The target is a cyclic nucleotide-binding domain-containing protein from Micromonosporaceae.

Target sequence: MRETRTCLVLNQLHEYPFLDELPDPWLDLLADLGQPVEYPAKHRIFSEGDRAEHFWLIGDGAVTLDVHDPERGDIAIETIAAGSALGWSWMFPPYRWHFGAVTTRATRALRFRGRDVLLMCRANPVAGMDLMQRFVGVTLERLQATRFRLLNR

Starting minibinder sequence: MSALERMLERMSPEERMMLIHMFSPEQLEEFEEFLEENGLGNGENGQATDEDLARFMLYLFQKAMAEAAQ

A model of the two together, with the target as the first chain:
């Protein structure tokens, strides 16, 4: 069971460009921590204010981040496409989501407990630093992609 | 007048919504302190840069990693 899940996760990890050329021993460690998940369209993964304990790598599908405005309802902020990461607020106090996340179509992802990945990074400092830099990079690409969309309107 | 405020002023409304979404008000205050303490926020118009933000995000990761061991 564990080896089958890990092999599936390892194969899926090759689908993420920001992990390209991460050495195989580090991909193996990360794969041990991943859980494949599938969500139908219009599935709320988490709500604003919920306890933030996990992050996701989005493989196929799309996830929209939203916030609730008392007068306007749910306001879409950003759509995260395949190859990117979902979830930032799990890292720091108060460990609560600042936004909600809902799938816009059927979505396949890898789910990780954030603390487990941090402990892996701490135990493997060279790989940990490399992975952290890659994760920051992919997260910042979301802001840069928003600029690109605005310039092409 | 802060480097963060200058960064926010140059962003589109959509970009500002994303940044406010990524960080709590407390974390944005921490980012301002981080910029001052590290002599950052020296972009072309005195603004915080994407590189400054990347450094802050790595700093938050390092903090989270240290706390996970506790």
């Amino acid at each position: 069971m564990r080896e089958t899940r890990t092999c599936l996760v390892l194969n899926q990890l090759h689908e993420y460009p920001f992990l390209d050329e991460l050495p195989d021993p580090w991909l193996d460690l990360l794969a041990d921590l991943g859980q494949p998940v599938e969500y139908p369209a219009k599935h709320r993964i988490f709500s604003e204010g919920d306890r933030a304990e996990h992050f996701w790598l989005i493989g196929d599908g799309a996830v929209t981040l939203d916030v609730h405005d008392p007068e306007r309802g749910d306001i879409a902020i950003e759509t995260i496409a395949a190859g990117s990461a979902l979830g930032w607020s799990w890292m720091f106090p108060p460990y609560r989501w600042h936004f909600g996340a809902v799938t816009t179509r059927a979505t396949r992802a890898l789910r990780f407990r954030g603390r487990d990945v941090l402990l892996m990074c701490r135990a493997n400092p060279v790989a940990g630093m490399d992975l952290m830099q890659r994760f920051v990079g992919v997260t910042l690409e979301r802001l840069q992609a928003t600029r690109f969309r605005l310039l092409n309107r | 007048m802060s480097a963060l405020e200058r960064m926010l002023e140059r962003m589109s409304p959509e970009e500002r919504m994303m940044l406010i979404h990524m960080f709590s008000p407390e974390q944005l205050e921490e980012f301002e302190e981080f910029l001052e303490e590290n002599g950052l926020g020296n972009g072309e118009n005195g603004q915080a840069t994407d590189e400054d933000l990347a450094r802050f995000m790595l700093y938050l990761f390092q903090k989270a990693m240290a706390e996970a061991a506790q």

All structures here are computer models, and every effect on binding is predicted from them rather than measured.

## Trial 1: E15V and Q62I

The template, meaning the best design so far, is initially the starting binder. Its E15, in helix 2, lies against target L143, T146 and R147 and forms a salt bridge with R147. Its Q62, in helix 4, grazes target M129. Do E15V and Q62I make the association less stable?

Result: Yes, the association is predicted to be far less stable, and no reliable bound arrangement emerges. Valine cannot form the salt bridge, which is a plausible cause, though Q62I may contribute.

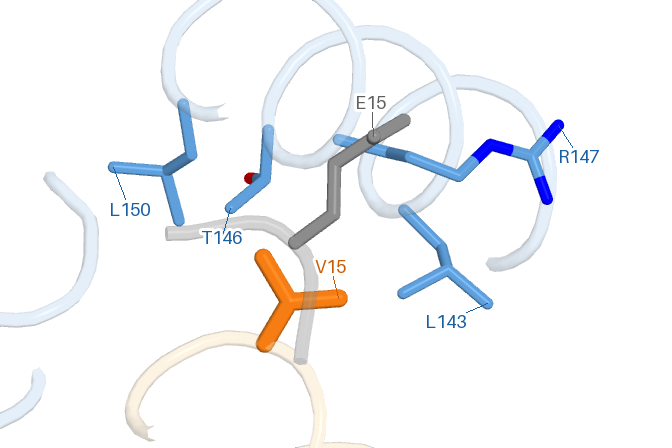
E15V with target L143, T146, R147 and L150; close-ups show the old side chain in gray, the new one in orange and target residues in blue. The close-ups each come from a single predicted structure, whose polar contacts are dashed; some don't hold up in repeat predictions, and the text doesn't count them.

## Trial 2: L53F and L58N

In binder helix 4, L53 rests on target L140, and L58 on target M132, Q133 and V136. Does the L53F/L58N variant still hold onto the target as well as before?

Result: No, it is expected to hold on far less well, and its placement is uncertain. Asparagine puts a polar amide on a largely hydrophobic surface, while phenylalanine may crowd L140. Either could be responsible.

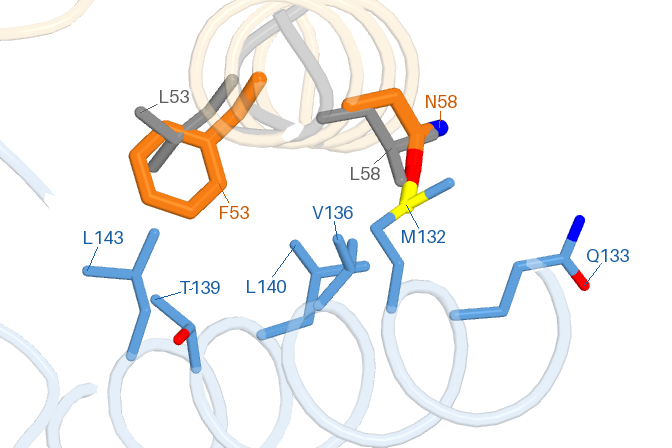
L58N and L53F with target M132, Q133, V136 and L140.

## Trial 3: H21T and M22L

In binder helix 2, H21 contacts target I77 and F99, while M22 only brushes target W88, S89, H98 and T139. Does the H21T/M22L variant bind more tightly than the template?

Result: Yes, it is predicted to bind more tightly, and it becomes the template. T21 keeps both contacts and adds target L65, while L22 settles against W88 and T139. These compact, branched side chains may fit the hydrophobic surface more closely, but their contributions cannot be separated.

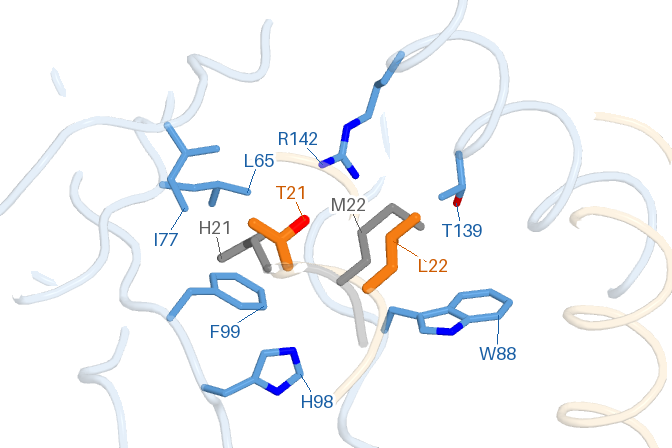
H21T and M22L with target L65, I77, W88, F99 and T139.

## Trial 4: L58I and F61M

Binder L58 contacts target M132, Q133 and V136. One helical turn along, F61 sits among target M91, L118, M132 and F135. Were the binder to carry L58I and F61M, how would it fare?

Result: Likely on par with the template, which stays. I58 loses M132, and M61 trades L118 for target W88. Binder D50 also loses a hydrogen bond to target Q144, and binder A64 leaves L118. Both replacements remain hydrophobic, which may explain the tolerance.

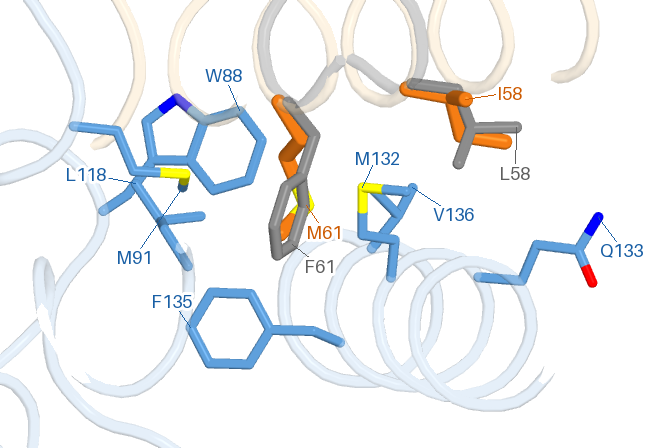
F61M and L58I with target W88, M91, M132, Q133, F135 and V136.

## Trial 5: M11I and A68V

M11, in a binder loop, rests on target L143. A68, near the end of helix 4, touches target L118 and L119 and makes a backbone hydrogen bond to target R115. Do M11I and A68V make the association less stable?

Result: No, computed stability is about the same, and neither is kept. I11 leaves L143 and only skims target R147. V68 retains the alanine's interactions and adds packing against R115, so a small loss and a small gain may cancel.

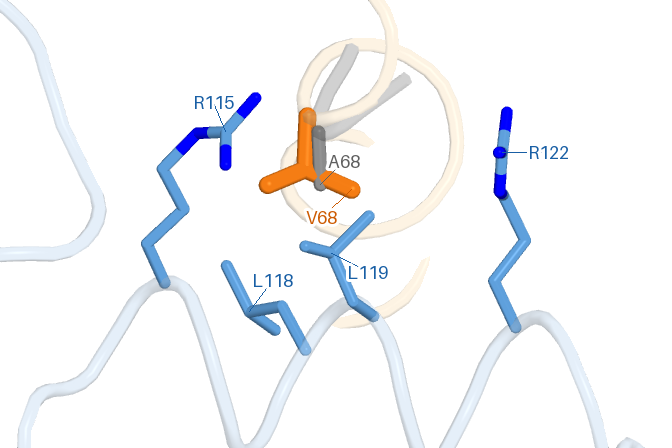
A68V with target R115, L118, L119 and R122.

## Trial 6: A54L and L60K

In binder helix 4, A54 lightly touches target V136 and L140, and L60 leans on target F92. Does the A54L/L60K variant still hold on as well as the template?

Result: No, its predicted hold is much weaker. L54 now packs against V136 and L140, and K60 still reaches F92. However, binder M57 loses target T139 and L140, and binder L22 loses target W88. The larger side chain at 54 may displace its neighbours, although the new charge at 60 could also matter.

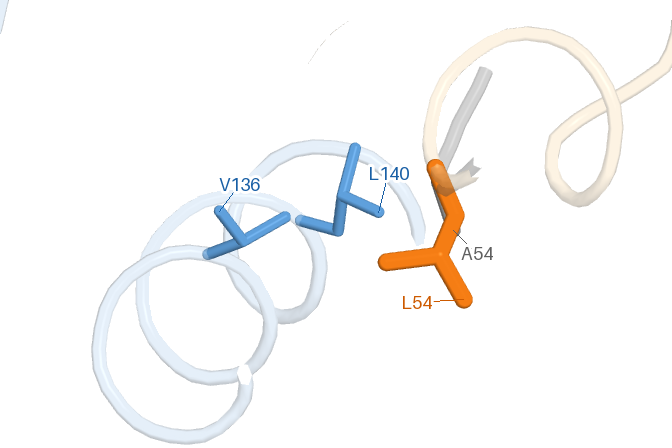
A54L with target V136 and L140.

## Trial 7: Q27R and L60E

Binder Q27, in helix 3, and L60, in helix 4, both lie against target F92. Does the Q27R/L60E variant bind more tightly than the template?

Result: No, modelled binding is essentially unchanged, and the template stays. R27 and E60 both keep the F92 contact. Their carbon chains can probably touch the ring while their charged tips remain in water.

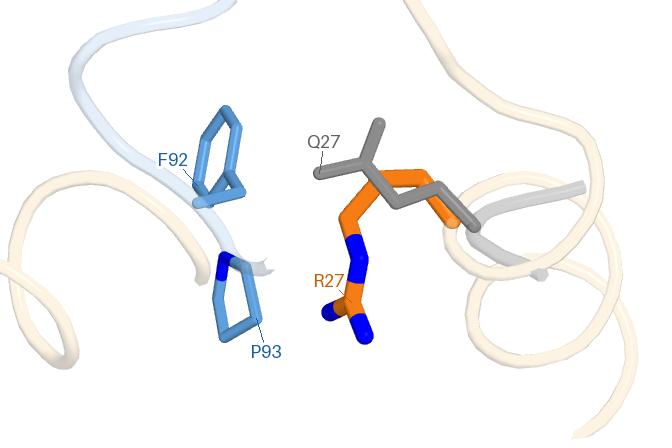
Q27R with target F92 and P93.

## Trial 8: L22D and L53K

Binder L22 packs against target W88 and T139, and binder L53 against target L140. How would a binder carrying L22D and L53K fare?

Result: Likely far worse than the template, with no dependable model of the complex. Both replacements put a charge where a leucine met uncharged target residues. Stripping water from a charge without supplying a partner is costly, and that may happen at either site.

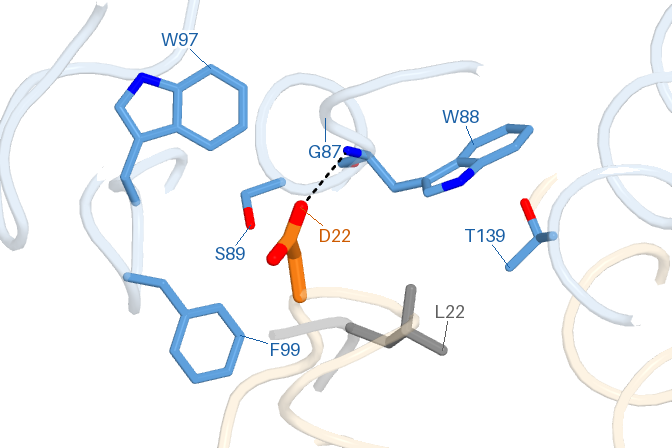
L22D with target W88, S89, F99 and T139.

## Trial 9: F23Q and L53I

F23, in the binder loop after helix 2, makes only glancing contact with target W88 and H98. Binder L53 sits on target L140. Do F23Q and L53I make the association less stable?

Result: Yes, predicted stability falls, and the binder shifts position. I53 keeps L140, while Q23 meets target L65 and F99. Binder M17 gains target L143, and binder I20 gains target T146 and a backbone hydrogen bond to R142. However, binder E15 loses L143 and its salt bridge to target R147. The phenylalanine may have helped hold helix 2 in place.

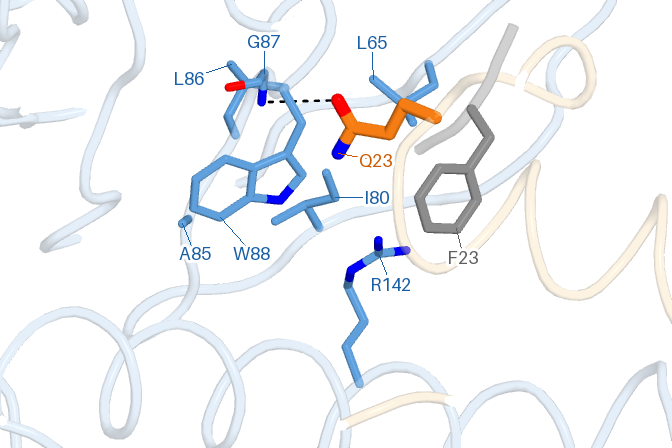
F23Q with target L65, W88 and R142, the old binder laid onto the new pose.

## Trial 10: M18R and T21H

In binder helix 2, M18 touches target E78, R142, L143 and T146, and T21 touches target L65, I77 and F99. Does the M18R/T21H variant still hold on as well as the template?

Result: Yes, it is predicted to hold about as well, and neither replacement is kept. R18 contacts I77 and L143, forms a salt bridge with E78 and hydrogen-bonds to the R142 backbone. H21 touches target V67 and I77 but loses L65 and F99, and binder E15 loses L143. The new polar bonds may offset the lost packing.

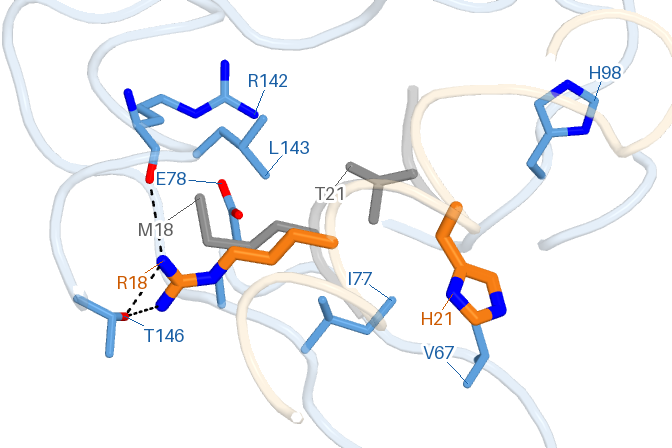
M18R and T21H with target V67, I77, E78, R142 and L143.

## Trial 11: E14Y and E67K

Binder E14, in helix 2, lies against target L150. Binder E67, in helix 4, just reaches target Y95. Does the E14Y/E67K variant bind more tightly than the template?

Result: No, predicted binding is weaker. Y14 keeps L150 and K67 forms a hydrogen bond to Y95, so these contacts do not explain the decline. One possibility is that removing negative charge is unfavorable near target R153, which pairs with E14 in the starting design.

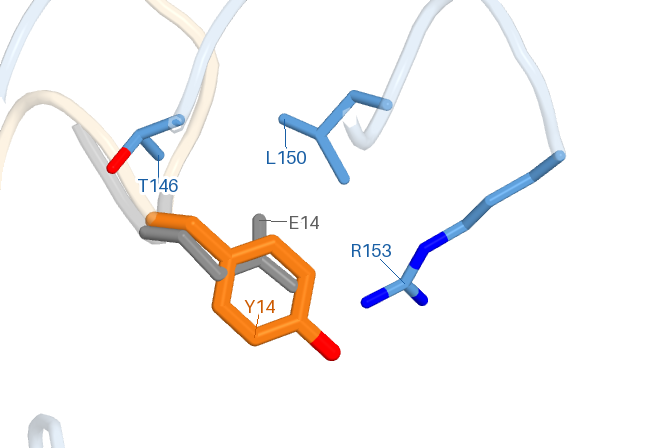
E14Y with target T146, L150 and R153.

## Trial 12: L53K and F61M

Binder L53 covers target L140, and binder F61 contacts target M91, L118, M132 and F135. With L53K and F61M, how would the binder fare?

Result: Likely far worse than the template, and it finds no convincing position on the target. F61M was tolerated alongside L58I in trial 4, whereas L53K also featured in the steep decline of trial 8. Suspicion therefore falls on placing lysine against hydrophobic L140.

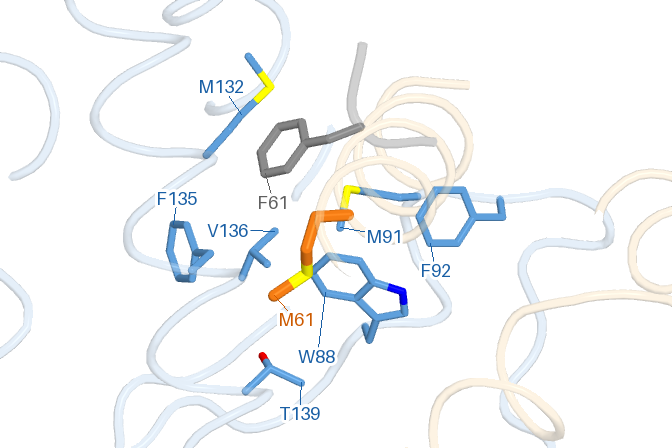
F61M with target W88, M91, M132 and F135, the variant laid onto the earlier design's pose.

## Trial 13: M11K and L22I

Binder M11 rests on target L143, and binder L22 on target W88 and T139. Do M11K and L22I make the association less stable?

Result: Yes, the association is computed to be less stable. I22 keeps the leucine's contacts, but K11 leaves L143 and brings a positive charge near target R147, suggesting repulsion. Binder E15 and I20 gain target L150 and I77, respectively, while binder D50 loses its hydrogen bond to target Q144 and binder M65 loses target M132.

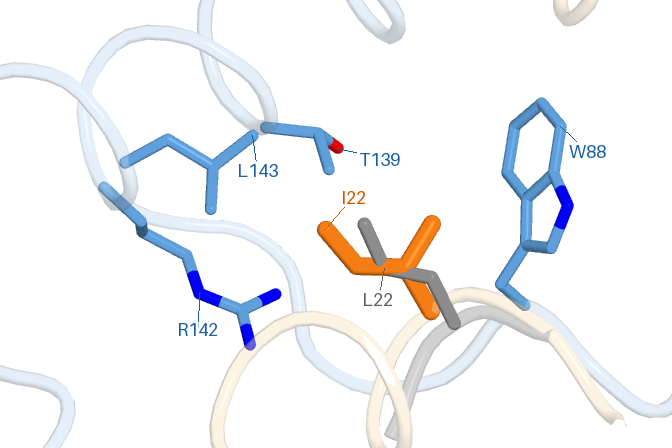
L22I with target W88, T139, R142 and L143.

## Trial 14: E14M and L60F

Binder E14 contacts target L150, and binder L60 contacts target F92. Does the E14M/L60F variant still hold on as well as the template?

Result: No, it is expected to hold on much less well. F60 stays on F92, but M14 leaves L150 and only grazes target I77 and T146. Binder E15 and L22 lose target L143 and W88, respectively, suggesting that helix 2 sits less snugly. As in trial 11, removing E14 accompanies a decline, though neither trial isolates it.

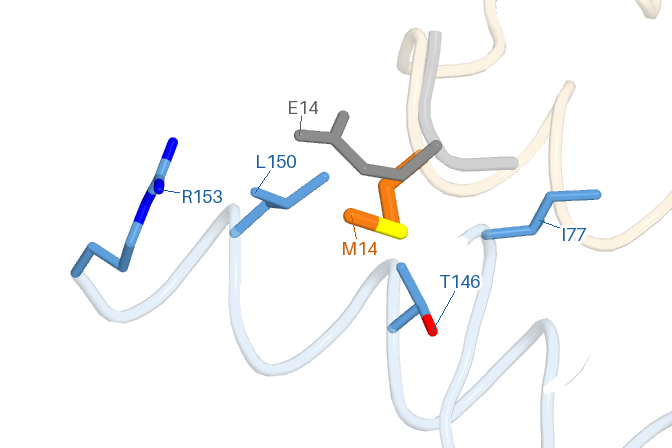
E14M with target I77, T146, L150 and R153.

## Trial 15: T21H and A54L

Binder T21 nestles against target L65, I77 and F99, while binder A54 is in slight contact with target V136 and L140. Does the T21H/A54L variant bind more tightly than the template?

Result: No, modelled binding is weaker. H21 touches target V67 and F99 but gives up L65 and I77. L54 packs against V136, and binder M57 loses L140, as it did in trial 6. That repetition suggests leucine crowds position 54, although the histidine may share the cost.

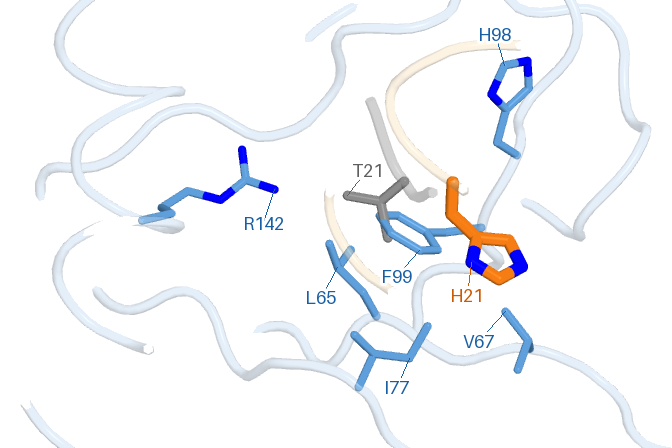
T21H with target L65, V67, I77 and F99.

## Trial 16: M1S and F61L

M1, at the binder's N-terminus, has no lasting contact with the target. Binder F61 lies among target M91, L118, M132 and F135. Were the binder to carry M1S and F61L, how would it fare?

Result: Likely better than the template, so both replacements carry forward. L61 contacts target W88, M91 and M132. Binder L58 trades target V136 for M129, and binder A64 loses L118. Leucine may let helix 4 seat more comfortably. Since S1 also stays off the target, F61L is the likelier cause, but it is not tested alone.

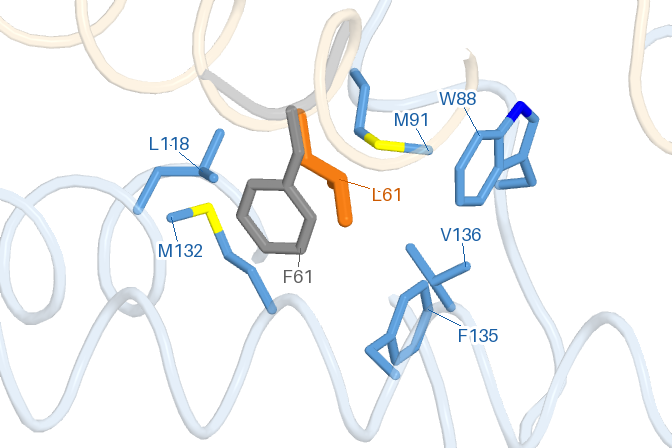
F61L with target W88, M91, L118, M132 and F135.

## Trial 17: M57V and A66Y

In binder helix 4, M57 spans target W88, V136, T139 and L140, while A66 brushes target R122. Do M57V and A66Y make the association less stable?

Result: Yes, predicted stability drops sharply. Y66 packs against R122, but V57 reaches only W88 and V136. Contacts shift elsewhere too: binder E14 gains a salt bridge to target R153, while binder L58 and A64 lose target M129 and M91, respectively. Valine may be too short to fill this central site, and it is less suited to a helix than methionine.

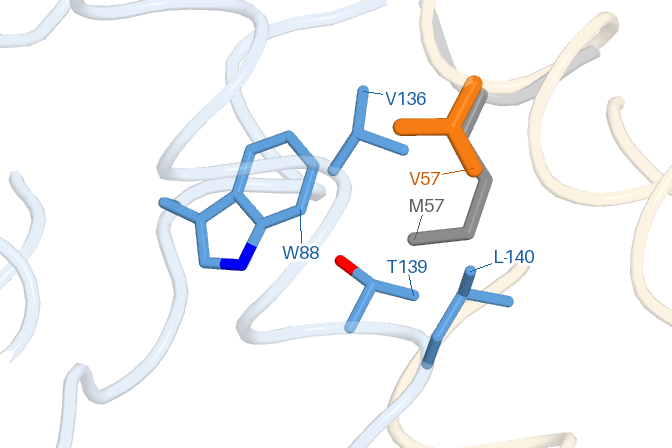
M57V with target W88, V136, T139 and L140.

## Trial 18: M18F and M57F

Binder M18 contacts target E78, R142, L143 and T146, and binder M57 contacts target W88, V136, T139 and L140. Does the M18F/M57F variant still hold on as well as the template?

Result: Yes, and it is predicted to hold on even better, becoming the new template. F18 packs against L140, R142 and L143. F57 keeps W88, V136 and T139 and adds target M91. The two rings may fill the space along the target helix more fully, though neither can be credited alone.

Binder E14 also gains a salt bridge to target R153, and binder I20 and E67 gain hydrogen bonds to target H98 and Y95, respectively. Some contacts are lost, including that of binder L60 with target F92.

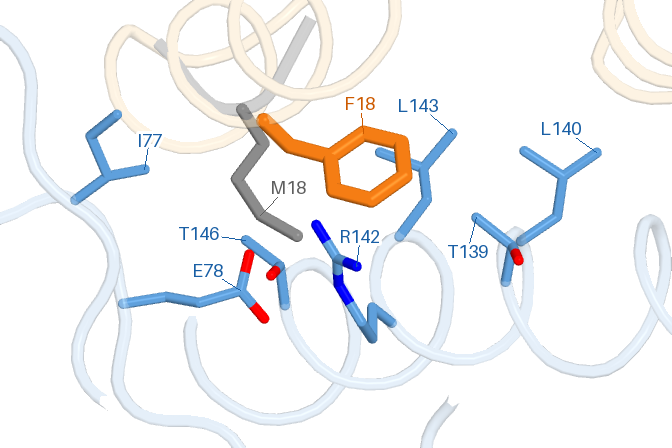
M18F with target E78, L140, R142, L143 and T146.

## Trial 19: D50Y and M65F

In binder helix 4, D50 forms a hydrogen bond with target Q144 and a salt bridge with target R147. M65 fits among target L118, C121, R122 and M132. Does the D50Y/M65F variant bind more tightly than the template?

Result: No, predicted binding is far weaker, and the model cannot place the binder with confidence. Tyrosine removes the charge that paired with R147, and a rigid phenylalanine may not fit where flexible methionine did. Either could account for the loss.

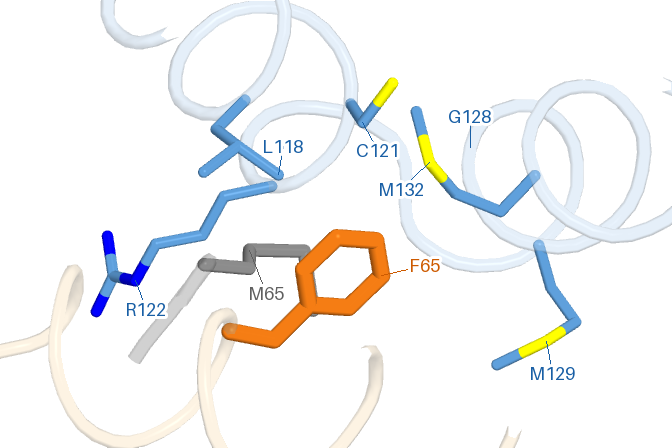
M65F with target L118, C121, R122 and M132.

## The final design

The best design is the template from trial 18, carrying M1S, M18F, H21T, M22L, M57F and F61L. It is predicted to bind far better than the starting binder, and its interface is modelled with confidence.

Final sequence: SSALERMLERMSPEERMFLITLFSPEQLEEFEEFLEENGLGNGENGQATDEDLARFFLYLLQKAMAEAAQ

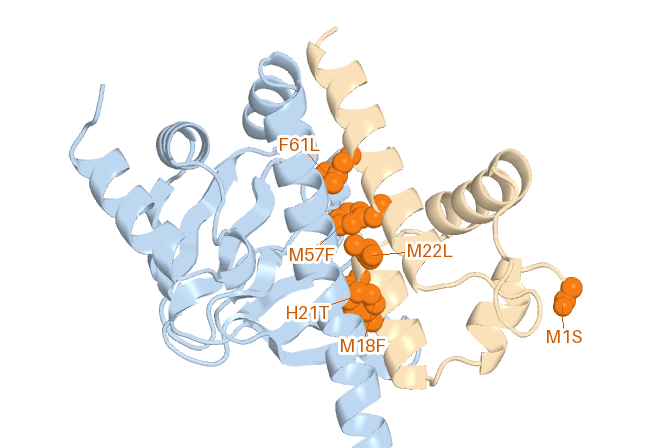
The final complex, with the target in pale blue, the binder in pale orange and side chains that differ from the start as orange spheres.

## What this target wants

The predictions favor a hydrophobic face on binder helix 4, laid across target W88, M91, M132, V136 and L140. The preferred set is leucine at 53, a large side chain such as phenylalanine at 57, leucine at 58 and 61, and methionine at 65, with a small alanine at 54. On helix 2, they favor F18 against target L140, R142 and L143, and T21 against target L65, I77 and F99, accompanied by L22.

Around this core, they favor acidic binder residues facing the target's arginines: E15 and D50 at R147, and E14 at R153. Binder positions 27 and 60, beside target F92, appear more permissive, accepting arginine and glutamate together.

The predictions argue against a charge at binder position 22 or 53, a positive charge at 11, and a polar residue at 23 or 58. They also discourage extra bulk at 54 or 65, a short side chain at 57, and removal of the acids at 14, 15 and 50. Because every trial changes two residues, each preference for a single position remains an inference.